User: The target is an MmcQ/YjbR family DNA-binding protein. What site does my antibody Fv face?

Target sequence: MASAESFTRIAIALPDTVSAPHFDRTAFRVKRIFATLAGDGLSANIKFELDEQEFKCQLAPDLFQAIDNGWGRQGWTTMWLAPATDEDVQAALRMAHGHALGPAKKKR

Starting Fv: VH: QVQLQQSGAELMKPGASVKISCKATGYSISFEDVAWVKQRPGHGLEWIGEIWPGKNDANYNEKFKGKATFTADTSSNTAYMQLSSLTSEDSAVYYCARAYLDHYILWYWGQGTTLTVSS VL: DIQMTQTTSSLSASLGDRVTISCRASQDIRGNLNWYQQKPDGTVKLLIYYADTLQSGVPSRFSGSGSGTDYSLTISNLEQEDIATYFCQQGYDDPATFGGGTKLEIK

Predicted starting complex, target first:
């Protein structure tokens, strides 16, 4: 079962990742911010490519839901930690981290 | 409450250099980008670039490479933009802005600094 | 660079009116369109990001719409404080670029 603690440990272990509190969340960044963790520790927001977001939300709807606004349309996706394994968290974070290492501009 | 306070108006001669400051209060600049924007009448708004102060990692619009240089002092929570080899085309209002999550979204803006390059 | 075009440079309207300001991108920007308000004193603030998402503290009479290359800002029930210049800006590709602005005046 994933937790705020395991999520954070996995995120900061990714290469060049820094984190900081921001309002009521914790943000994780390389070239760009790729994930945030809610202050209550129950969920995280993770940025995917749009096709990846659609695939994850369709296959694992209890785990992943696109944010219902402009953020979601840009790939930001809520991941619920309680139903997730640490392996689920690691796979999601590696994917988002990889996309955040690139140039600042958005490419599709 | 987030606030970006810029240094005051500058009157400069051609060929000189100027350094504009942007002091943040209400948050730490070390984690998030500070963007710089130029506004000249008839030329609209131009994005000059940005700096990530915590990593001293700057990204410049190609048009401003060699003209603008970004630095920051995280201990004073202040970002700086230096403009070199001033010409009359550098006469403008310059803004700093806070970017967050998506570095292209300029969430909070400084009050602006007017630069006049005479002649 | 992606060019952003606001074909209306100035607009005059009455208090209580509904106004729409248009913005066009030279290519598909996939909703990466922000709107800023610049007051006559030079103060700038973010109104809308990602085409239609309202920034915290912005009155609900402001709304945004559009996709692809065509975007708009709508101000319903126009108030005196809405006297300003409105800029669109794309955040899709480096360098970020702005429209030329639309100056709104109240009759």
């Amino acid at each position: 079962m994933a937790s705020a603690e395991s999520f954070t440990r996995i995120a900061i272990a990714l290469p060049d990742t820094v984190s900081a509190p921001h309002f009521d969340r914790t943000a994780f960044r390389v070239k760009r911010i790729f994930a945030t963790l809610a202050g209550d520790g129950l969920s995280a927001n993770i940025k995917f490519e749009l096709d990846e977001q659609e695939f994850k939300c369709q296959l694992a709807p209890d785990l992943f839901q696109a944010i219902d606004n402009g953020w979601g349309r840009q790939g930001w996706t809520t991941m619920w930690l309680a139903p997730a394994t640490d392996e689920d968290v690691q796979a999601a974070l590696r994917m988002a981290h990889g996309h955040a290492l690139g140039p600042a501009k958005k490419k599709r | 409450q987030v606030q970006l306070q810029q240094s005051g108006a500058e009157l400069m001669k051609p060929g000189a250099s100027v350094k504009i400051s942007c002091k943040a209060t209400g948050y730490s600049i070390s984690f998030e980008d500070v963007a710089w924007v130029k506004q000249r009448p008839g030329h609209g708004l131009e994005w000059i670039g940005e700096i990530w102060p915590g990593k001293n990692d700057a990204n410049y619009n190609e048009k401003f490479k060699g003209k603008a240089t970004f630095t920051a002092d995280t201990s004073s929570n202040t970002a700086y933009m230096q403009l070199s080899s001033l010409t009359s085309e550098d006469s403008a209002v310059y803004y700093c802005a806070r970017a967050y999550l998506d570095h292209y979204i300029l969430w909070y803006w400084g009050q602006g600094t007017t630069l006049t390059v005479s002649s | 660079d992606i060019q952003m075009t606001q074909t209306t440079s100035s607009l005059s309207a009455s208090l209580g009116d509904r106004v729409t300001i248009s913005c066009r991108a030279s290519q598909d920007i996939r909703g990466n369109l922000n709107w800023y308000q610049q007051k006559p004193d030079g103060t700038v603030k973010l109104l809308i990001y990602y085409a239609d998402t309202l920034q915290s503290g912005v009155p609900s009479r402001f709304s945004g719409s559009g996709s692809g290359t065509d975007y708009s800002l709508t101000i319903s029930n126009l108030e005196q404080e809405d006297i300003a210049t409105y800029f669109c800006q794309q955040g899709y590709d480096d360098p970020a670029t702005f429209g030329g602005g639309t100056k709104l005046e109240i009759k």

Expert: The heavy chain covers target strands around V18 and R29 and the loop carrying K31, while the light chain meets a helical stretch from G70 to Q74. All structures and binding effects here are computed, not measured. Numbering is sequential along each chain, and residues not labelled heavy or light belong to the target.

User: Heavy F31 lies against V18, S19, A20, A27, R29 and I33, and heavy D57 forms a salt bridge with K31. Are F to W at position 31 and D to E at position 57 tolerated without loss of affinity?

Expert: No, predicted affinity drops. The tryptophan reaches only A20 and P21, and the salt bridge disappears. Both replacements may be too large to sit as the originals do.

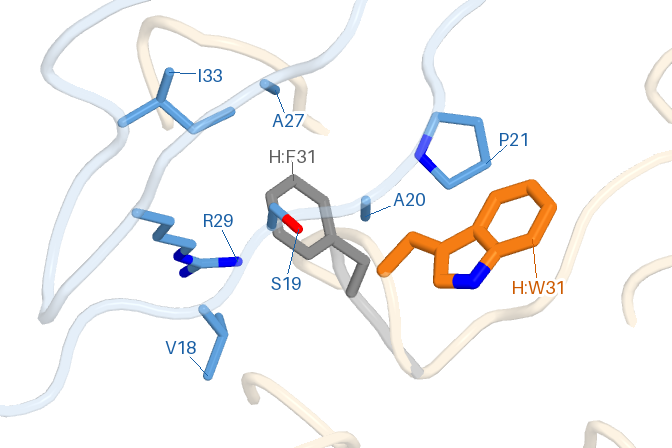
Heavy F to W at position 31 is shown near V18, A20, P21 and R29, with the old side chain gray, the new orange and target residues blue. Only one of the repeated predictions is pictured each time, with dashes for its possible hydrogen bonds; the text counts only contacts that most of the models share.

User: Heavy D33 pairs with R29, and heavy I105 grazes W71. Would I regret ordering D to E at position 33 with I to V at position 105?

Expert: Probably; predicted binding gets far worse. The salt bridge persists, but the valine has no stable contact, heavy W52 leaves V18, and heavy W107 shifts from W71 to F23. Even conservative substitutions may displace nearby aromatics.

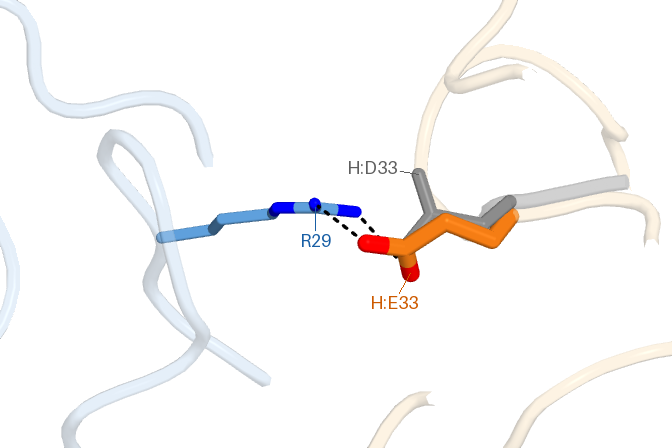
Heavy D to E at position 33 is shown with target R29.

User: Heavy R98 hydrogen-bonds to H22, and light Y50 rests on G70, W71 and Q74. Does binding survive R to Y at position 98 and Y to H at position 50 intact?

Expert: Yes, it is predicted to hold about level. Both replacements preserve those contacts, which probably explains why. Without a gain, the starting design remains the current lead.

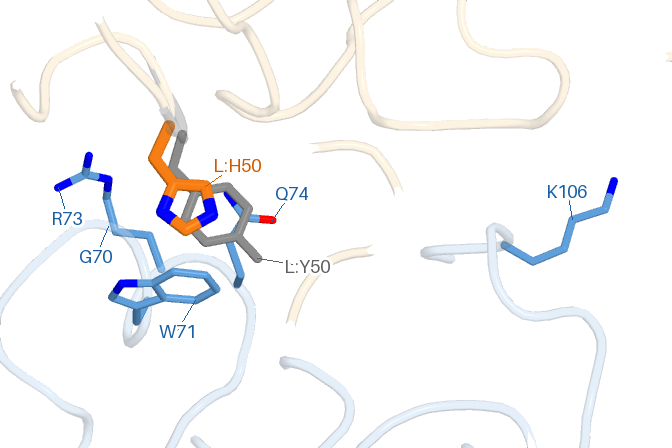
Light Y to H at position 50 is shown with target G70, W71, R73 and Q74.

User: Heavy L101 touches I33 and W71, and light T53 hydrogen-bonds to the G70 backbone. Before I order L to I at position 101 with T to E at position 53, does the pair hurt binding?

Expert: No, it is predicted to help, and this candidate becomes the current lead. The isoleucine adds W76, while the glutamate keeps the hydrogen bond and lies against N69 and G70. Broader packing at either position could be responsible.

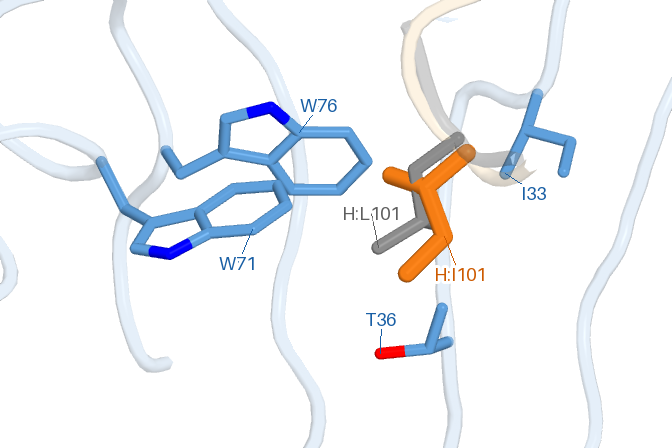
Heavy L to I at position 101 is shown with target I33, W71 and W76.

User: Light Y50 still covers G70, W71 and Q74. What verdict would you give Y to L at position 50?

Expert: Favourable; computed binding goes up, so the current lead takes this substitution. Leucine covers the same residues, suggesting that a ring is unnecessary. The heavy chain's shifts may also contribute: heavy Y100 moves from H22 to I33 and W71, and heavy D102 reaches R32.

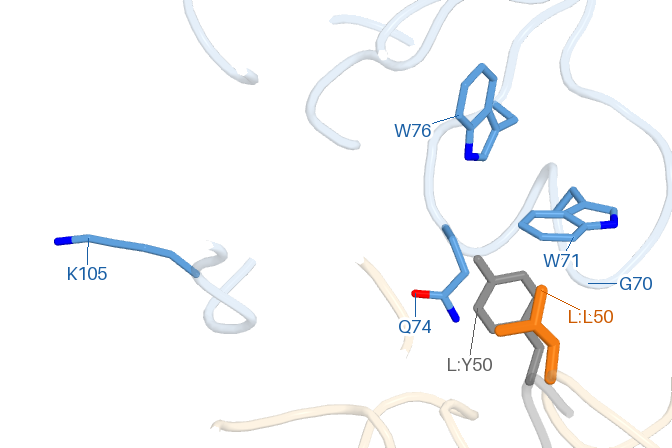
Light Y to L at position 50 is shown with target G70, W71 and Q74.

User: Heavy Y100 now meets I33 and W71, and light E53 meets N69 and G70. Are Y to F at position 100 and E to D at position 53 tolerated?

Expert: Yes, with predicted affinity about unchanged, so the current lead stays. Phenylalanine keeps both contacts, suggesting that the hydroxyl is dispensable. The shorter aspartate loses packing against G70 but retains the hydrogen bond.

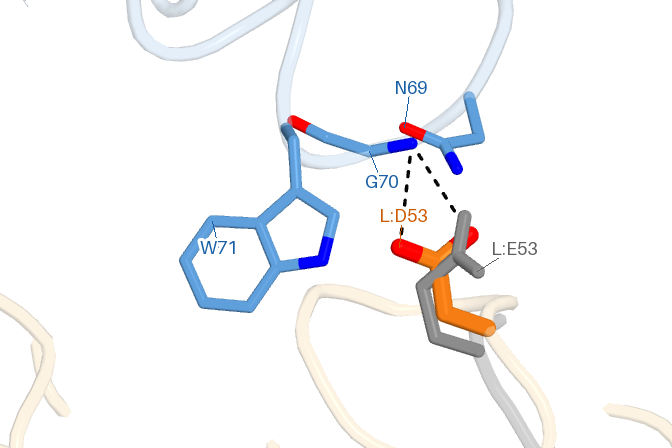
Light E to D at position 53 is shown with target N69, G70 and W71.

User: Heavy D33 pairs with R29, and light Y92 leans on K106. Would I regret D to E at position 33 with Y to H at position 92?

Expert: Probably; modelled binding gets worse. The salt bridge remains, but histidine only brushes K105. The cost could come from lost packing or from fitting a longer acid beside R29.

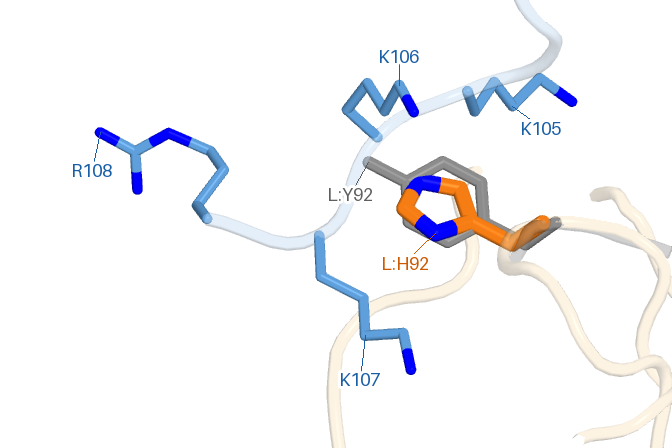
Light Y to H at position 92 is shown with target K105 through R108.

User: Light L50 covers G70, W71 and Q74, and light Y92 touches K106. Does binding survive L to S at position 50 and Y to G at position 92?

Expert: No, it weakens sharply in the prediction. Serine makes a backbone hydrogen bond with R73 but packs against G70 alone, and glycine scarcely reaches K105. These small residues probably bury too little surface.

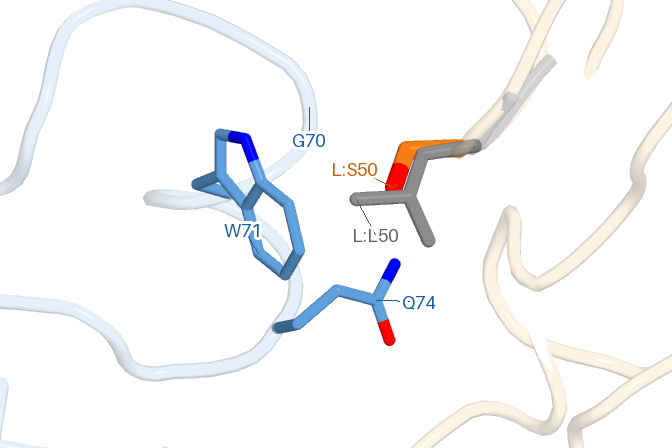
Light L to S at position 50 is shown with target G70, W71 and Q74.

User: Heavy I101 now only skims R29, K31 and R32, while light E53 contacts N69 and G70. Before I order I to Q at position 101 with E to L at position 53, do they hurt?

Expert: No, the predicted effect is essentially neutral, and neither is kept. Glutamine skims the same residues. Leucine loses the G70 hydrogen bond but adds nonpolar contact with W71, which may compensate.

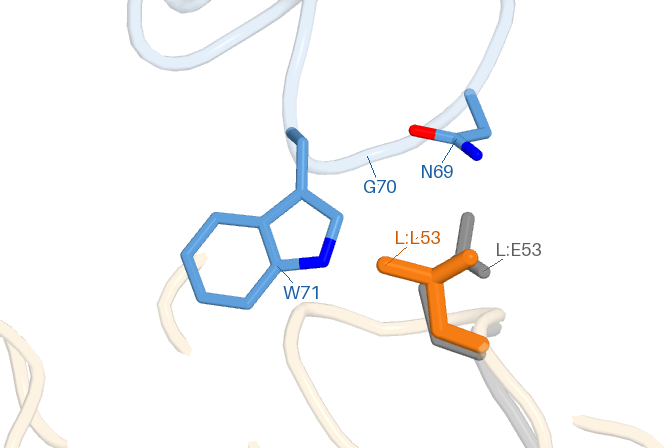
Light E to L at position 53 is shown with target N69, G70 and W71.

User: Heavy H103 touches Q74, and heavy W107 lies against F23 and W71. What is your verdict on H to G at position 103 with W to D at position 107?

Expert: Unfavourable; computed binding falls steeply. Neither replacement holds a contact, and heavy D102 loses its salt bridge with R32. A small acid is probably a poor partner for two aromatic rings, though the glycine may share the blame.

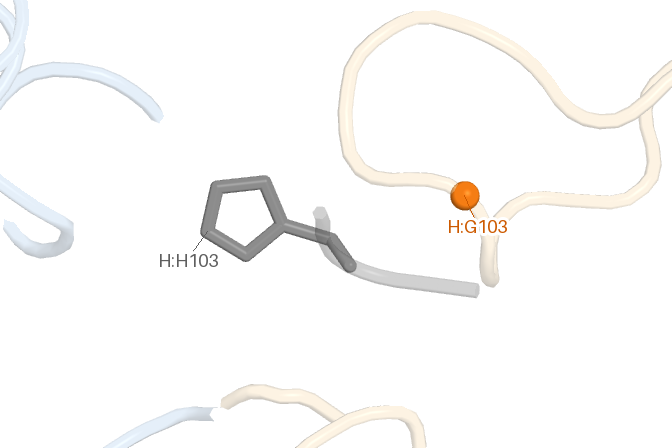
Heavy H to G at position 103 is shown with the old binder overlaid on the new pose and no target residue close enough to draw.

User: Heavy R98 now rests on F23, and light L50 on G70, W71 and Q74. Are R to N at position 98 and L to I at position 50 tolerated?

Expert: No, predicted affinity declines. Asparagine loses F23, while isoleucine keeps all three partners. The shorter reach of asparagine is a plausible cause, but isoleucine's different branching could also matter.

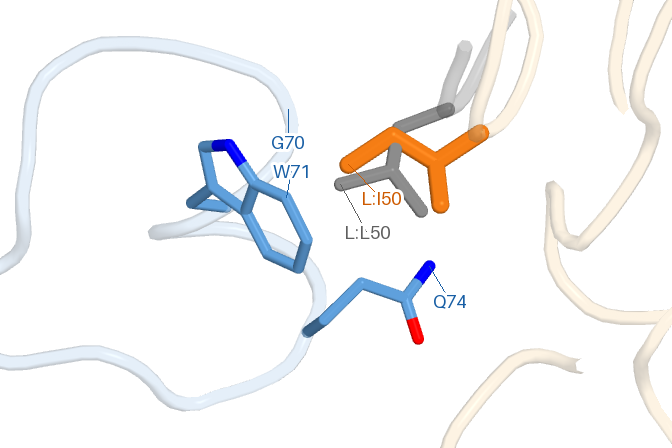
Light L to I at position 50 is shown with target G70, W71 and Q74.

User: Heavy Y100 sits against I33 and W71. Is Y to D at position 100 something I'd regret ordering?

Expert: Not really; expected binding is about the same, and the current lead stands. Aspartate only grazes W71, but heavy H103 gains contact with that ring, perhaps offsetting the loss.

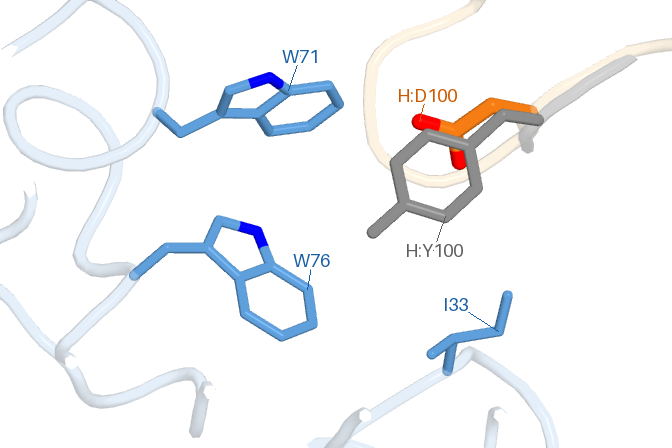
Heavy Y to D at position 100 is shown with target I33, W71 and W76.

User: Heavy Y104 has no stable contact, and light Y49 touches W71. Does binding survive Y to D at position 104 and Y to F at position 49?

Expert: Yes, it is predicted to stay intact, though neither is carried forward. Phenylalanine keeps W71, and aspartate forms a salt bridge with K105. That pairing may barely repay the cost of shedding water from both charges.

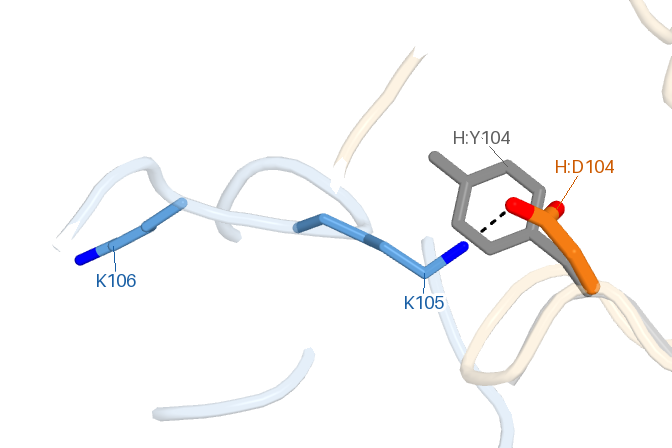
Heavy Y to D at position 104 is shown with target K105 and K106.

User: Heavy A99 has no lasting contact, while heavy Y100 meets I33 and W71. Before I order A to G at position 99 with Y to D at position 100, does binding suffer?

Expert: No, predicted binding improves, making this candidate the current lead. Glycine makes no stable contact, aspartate grazes W71, heavy H103 gains W71, and light L50 adds a backbone hydrogen bond with R73. Since the aspartate alone is neutral, glycine appears decisive in this pairing, perhaps by letting the loop settle differently.

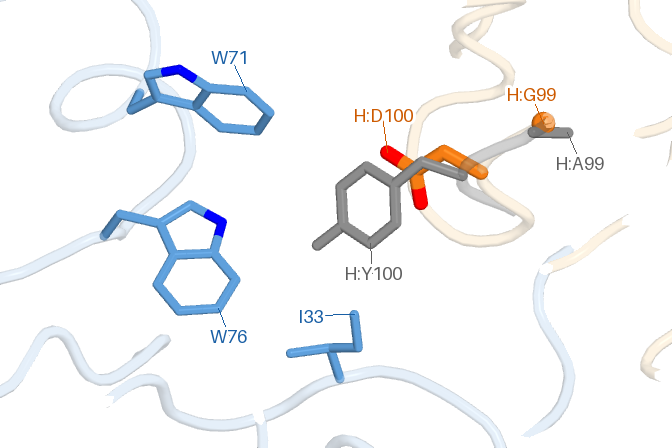
Heavy A to G at position 99 and Y to D at position 100 are shown with target I33, W71 and W76.

User: Heavy F31 still fills the patch around V18, A27 and I33, and heavy D57 pairs with K31. What verdict would you give F to M at position 31 with D to N at position 57?

Expert: Strongly unfavourable; modelled binding is far lower. Methionine keeps the backbone hydrogen bond with R29 but packs against only V18 and A20, and uncharged asparagine loses K31. The missing ring and missing charge could both matter.

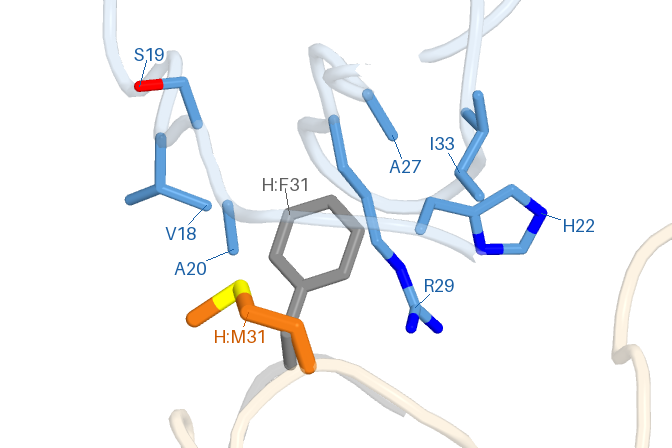
Heavy F to M at position 31 is shown with target V18, A20, A27, R29 and I33.

User: Heavy R98 touches F23, and light D52 forms a salt bridge with R73. Are R to I at position 98 and D to R at position 52 tolerated?

Expert: No, the predicted loss of affinity is large. Isoleucine loses F23, and the new arginine puts positive charge beside R73, which also loses its hydrogen bond with light L50. Repulsion probably compounds the lost packing.

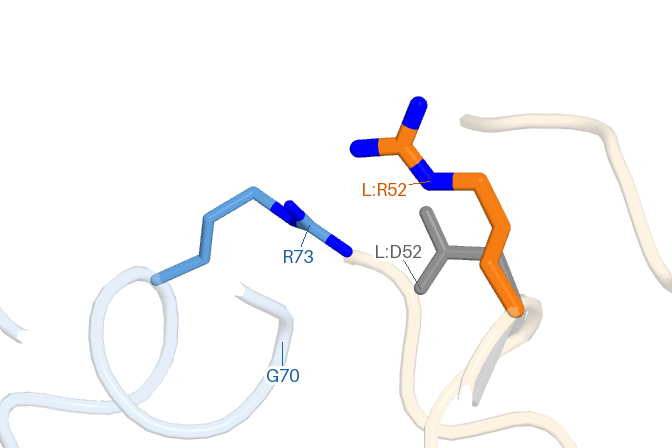
Light D to R at position 52 is shown with target G70 and R73.

User: Heavy Y108 brushes F23, and light Y92 now has no stable contact. Would I regret Y to R at both position 108 and position 92?

Expert: Probably; computed binding gets worse. Heavy R108 holds no contact, and light R92 just reaches K105. These slight contacts explain little, though added positive charge may suit this basic site poorly.

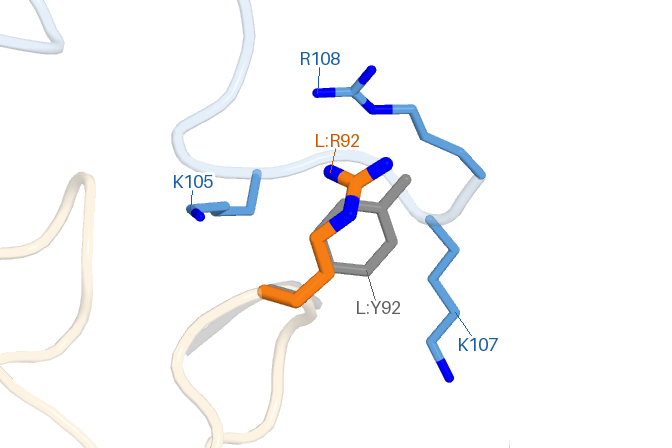
Light Y to R at position 92 is shown with target K105, K107 and R108.

User: Heavy H103 hydrogen-bonds to K47 and touches W71 and Q74, while light E53 lies against N69 and G70. Does binding survive H to G at position 103 and E to D at position 53?

Expert: No, it is predicted to weaken. Glycine loses all three partners, aspartate keeps its hydrogen bond but stops packing against G70, and light L50 leaves Q74. The same aspartate appears in an earlier neutral candidate, so losing histidine is the likelier cause.

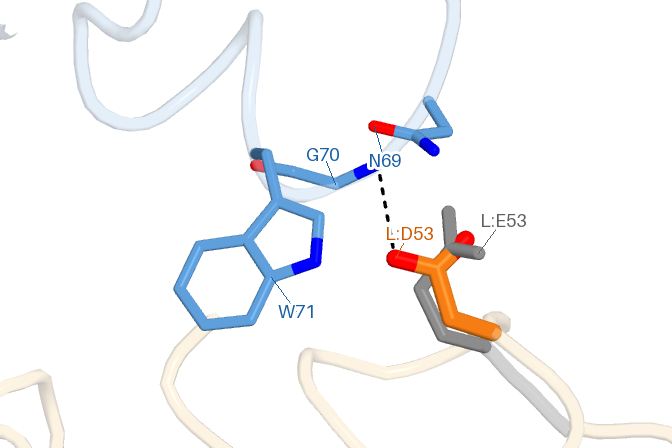
Light E to D at position 53 is shown with target N69, G70 and W71.

User: Which candidate is best overall, and what does this target want?

Expert: The best carries heavy G99, D100 and I101 with light L50 and E53. It is predicted to bind far better than the start, and its interface is modelled with confidence.

Final Fv: VH: QVQLQQSGAELMKPGASVKISCKATGYSISFEDVAWVKQRPGHGLEWIGEIWPGKNDANYNEKFKGKATFTADTSSNTAYMQLSSLTSEDSAVYYCARGDIDHYILWYWGQGTTLTVSS VL: DIQMTQTTSSLSASLGDRVTISCRASQDIRGNLNWYQQKPDGTVKLLIYLADELQSGVPSRFSGSGSGTDYSLTISNLEQEDIATYFCQQGYDDPATFGGGTKLEIK

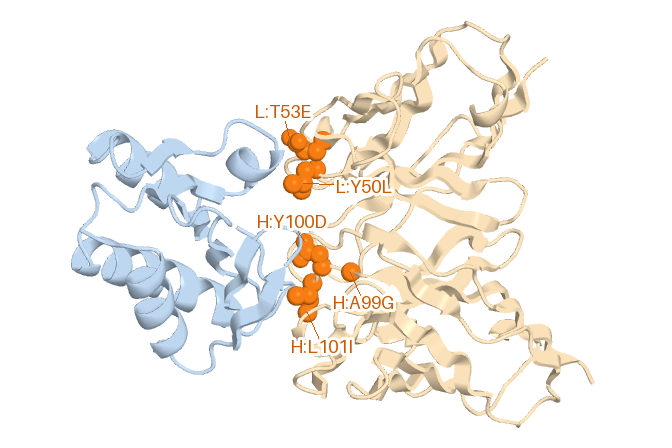
The whole final complex is shown with the target pale blue, the binder pale orange and side chains that differ from the start as orange spheres.

The predictions favour short acids facing the target's positive charges: heavy D33 at R29, heavy D57 at K31, heavy D102 at R32 and K47, and light D52 at R73. They also favour well-fitted rings, with heavy F31 and heavy W52 on the strands, heavy W107 against F23 and W71, and heavy H103 reaching K47, W71 and Q74. Along the helix, they prefer leucine at light position 50, while light position 53 accepts an acid or leucine. Heavy positions 100 and 101 tolerate polar residues, and glycine at heavy position 99 appears helpful beside heavy D100.

Most substitutions come in pairs, so individual blame is uncertain. Still, the predictions argue against resizing heavy F31, lengthening the acids at heavy positions 33 and 57, shortening heavy R98, stripping bulk from heavy H103, heavy W107 or light L50, and adding positive charge near target R73 or K105.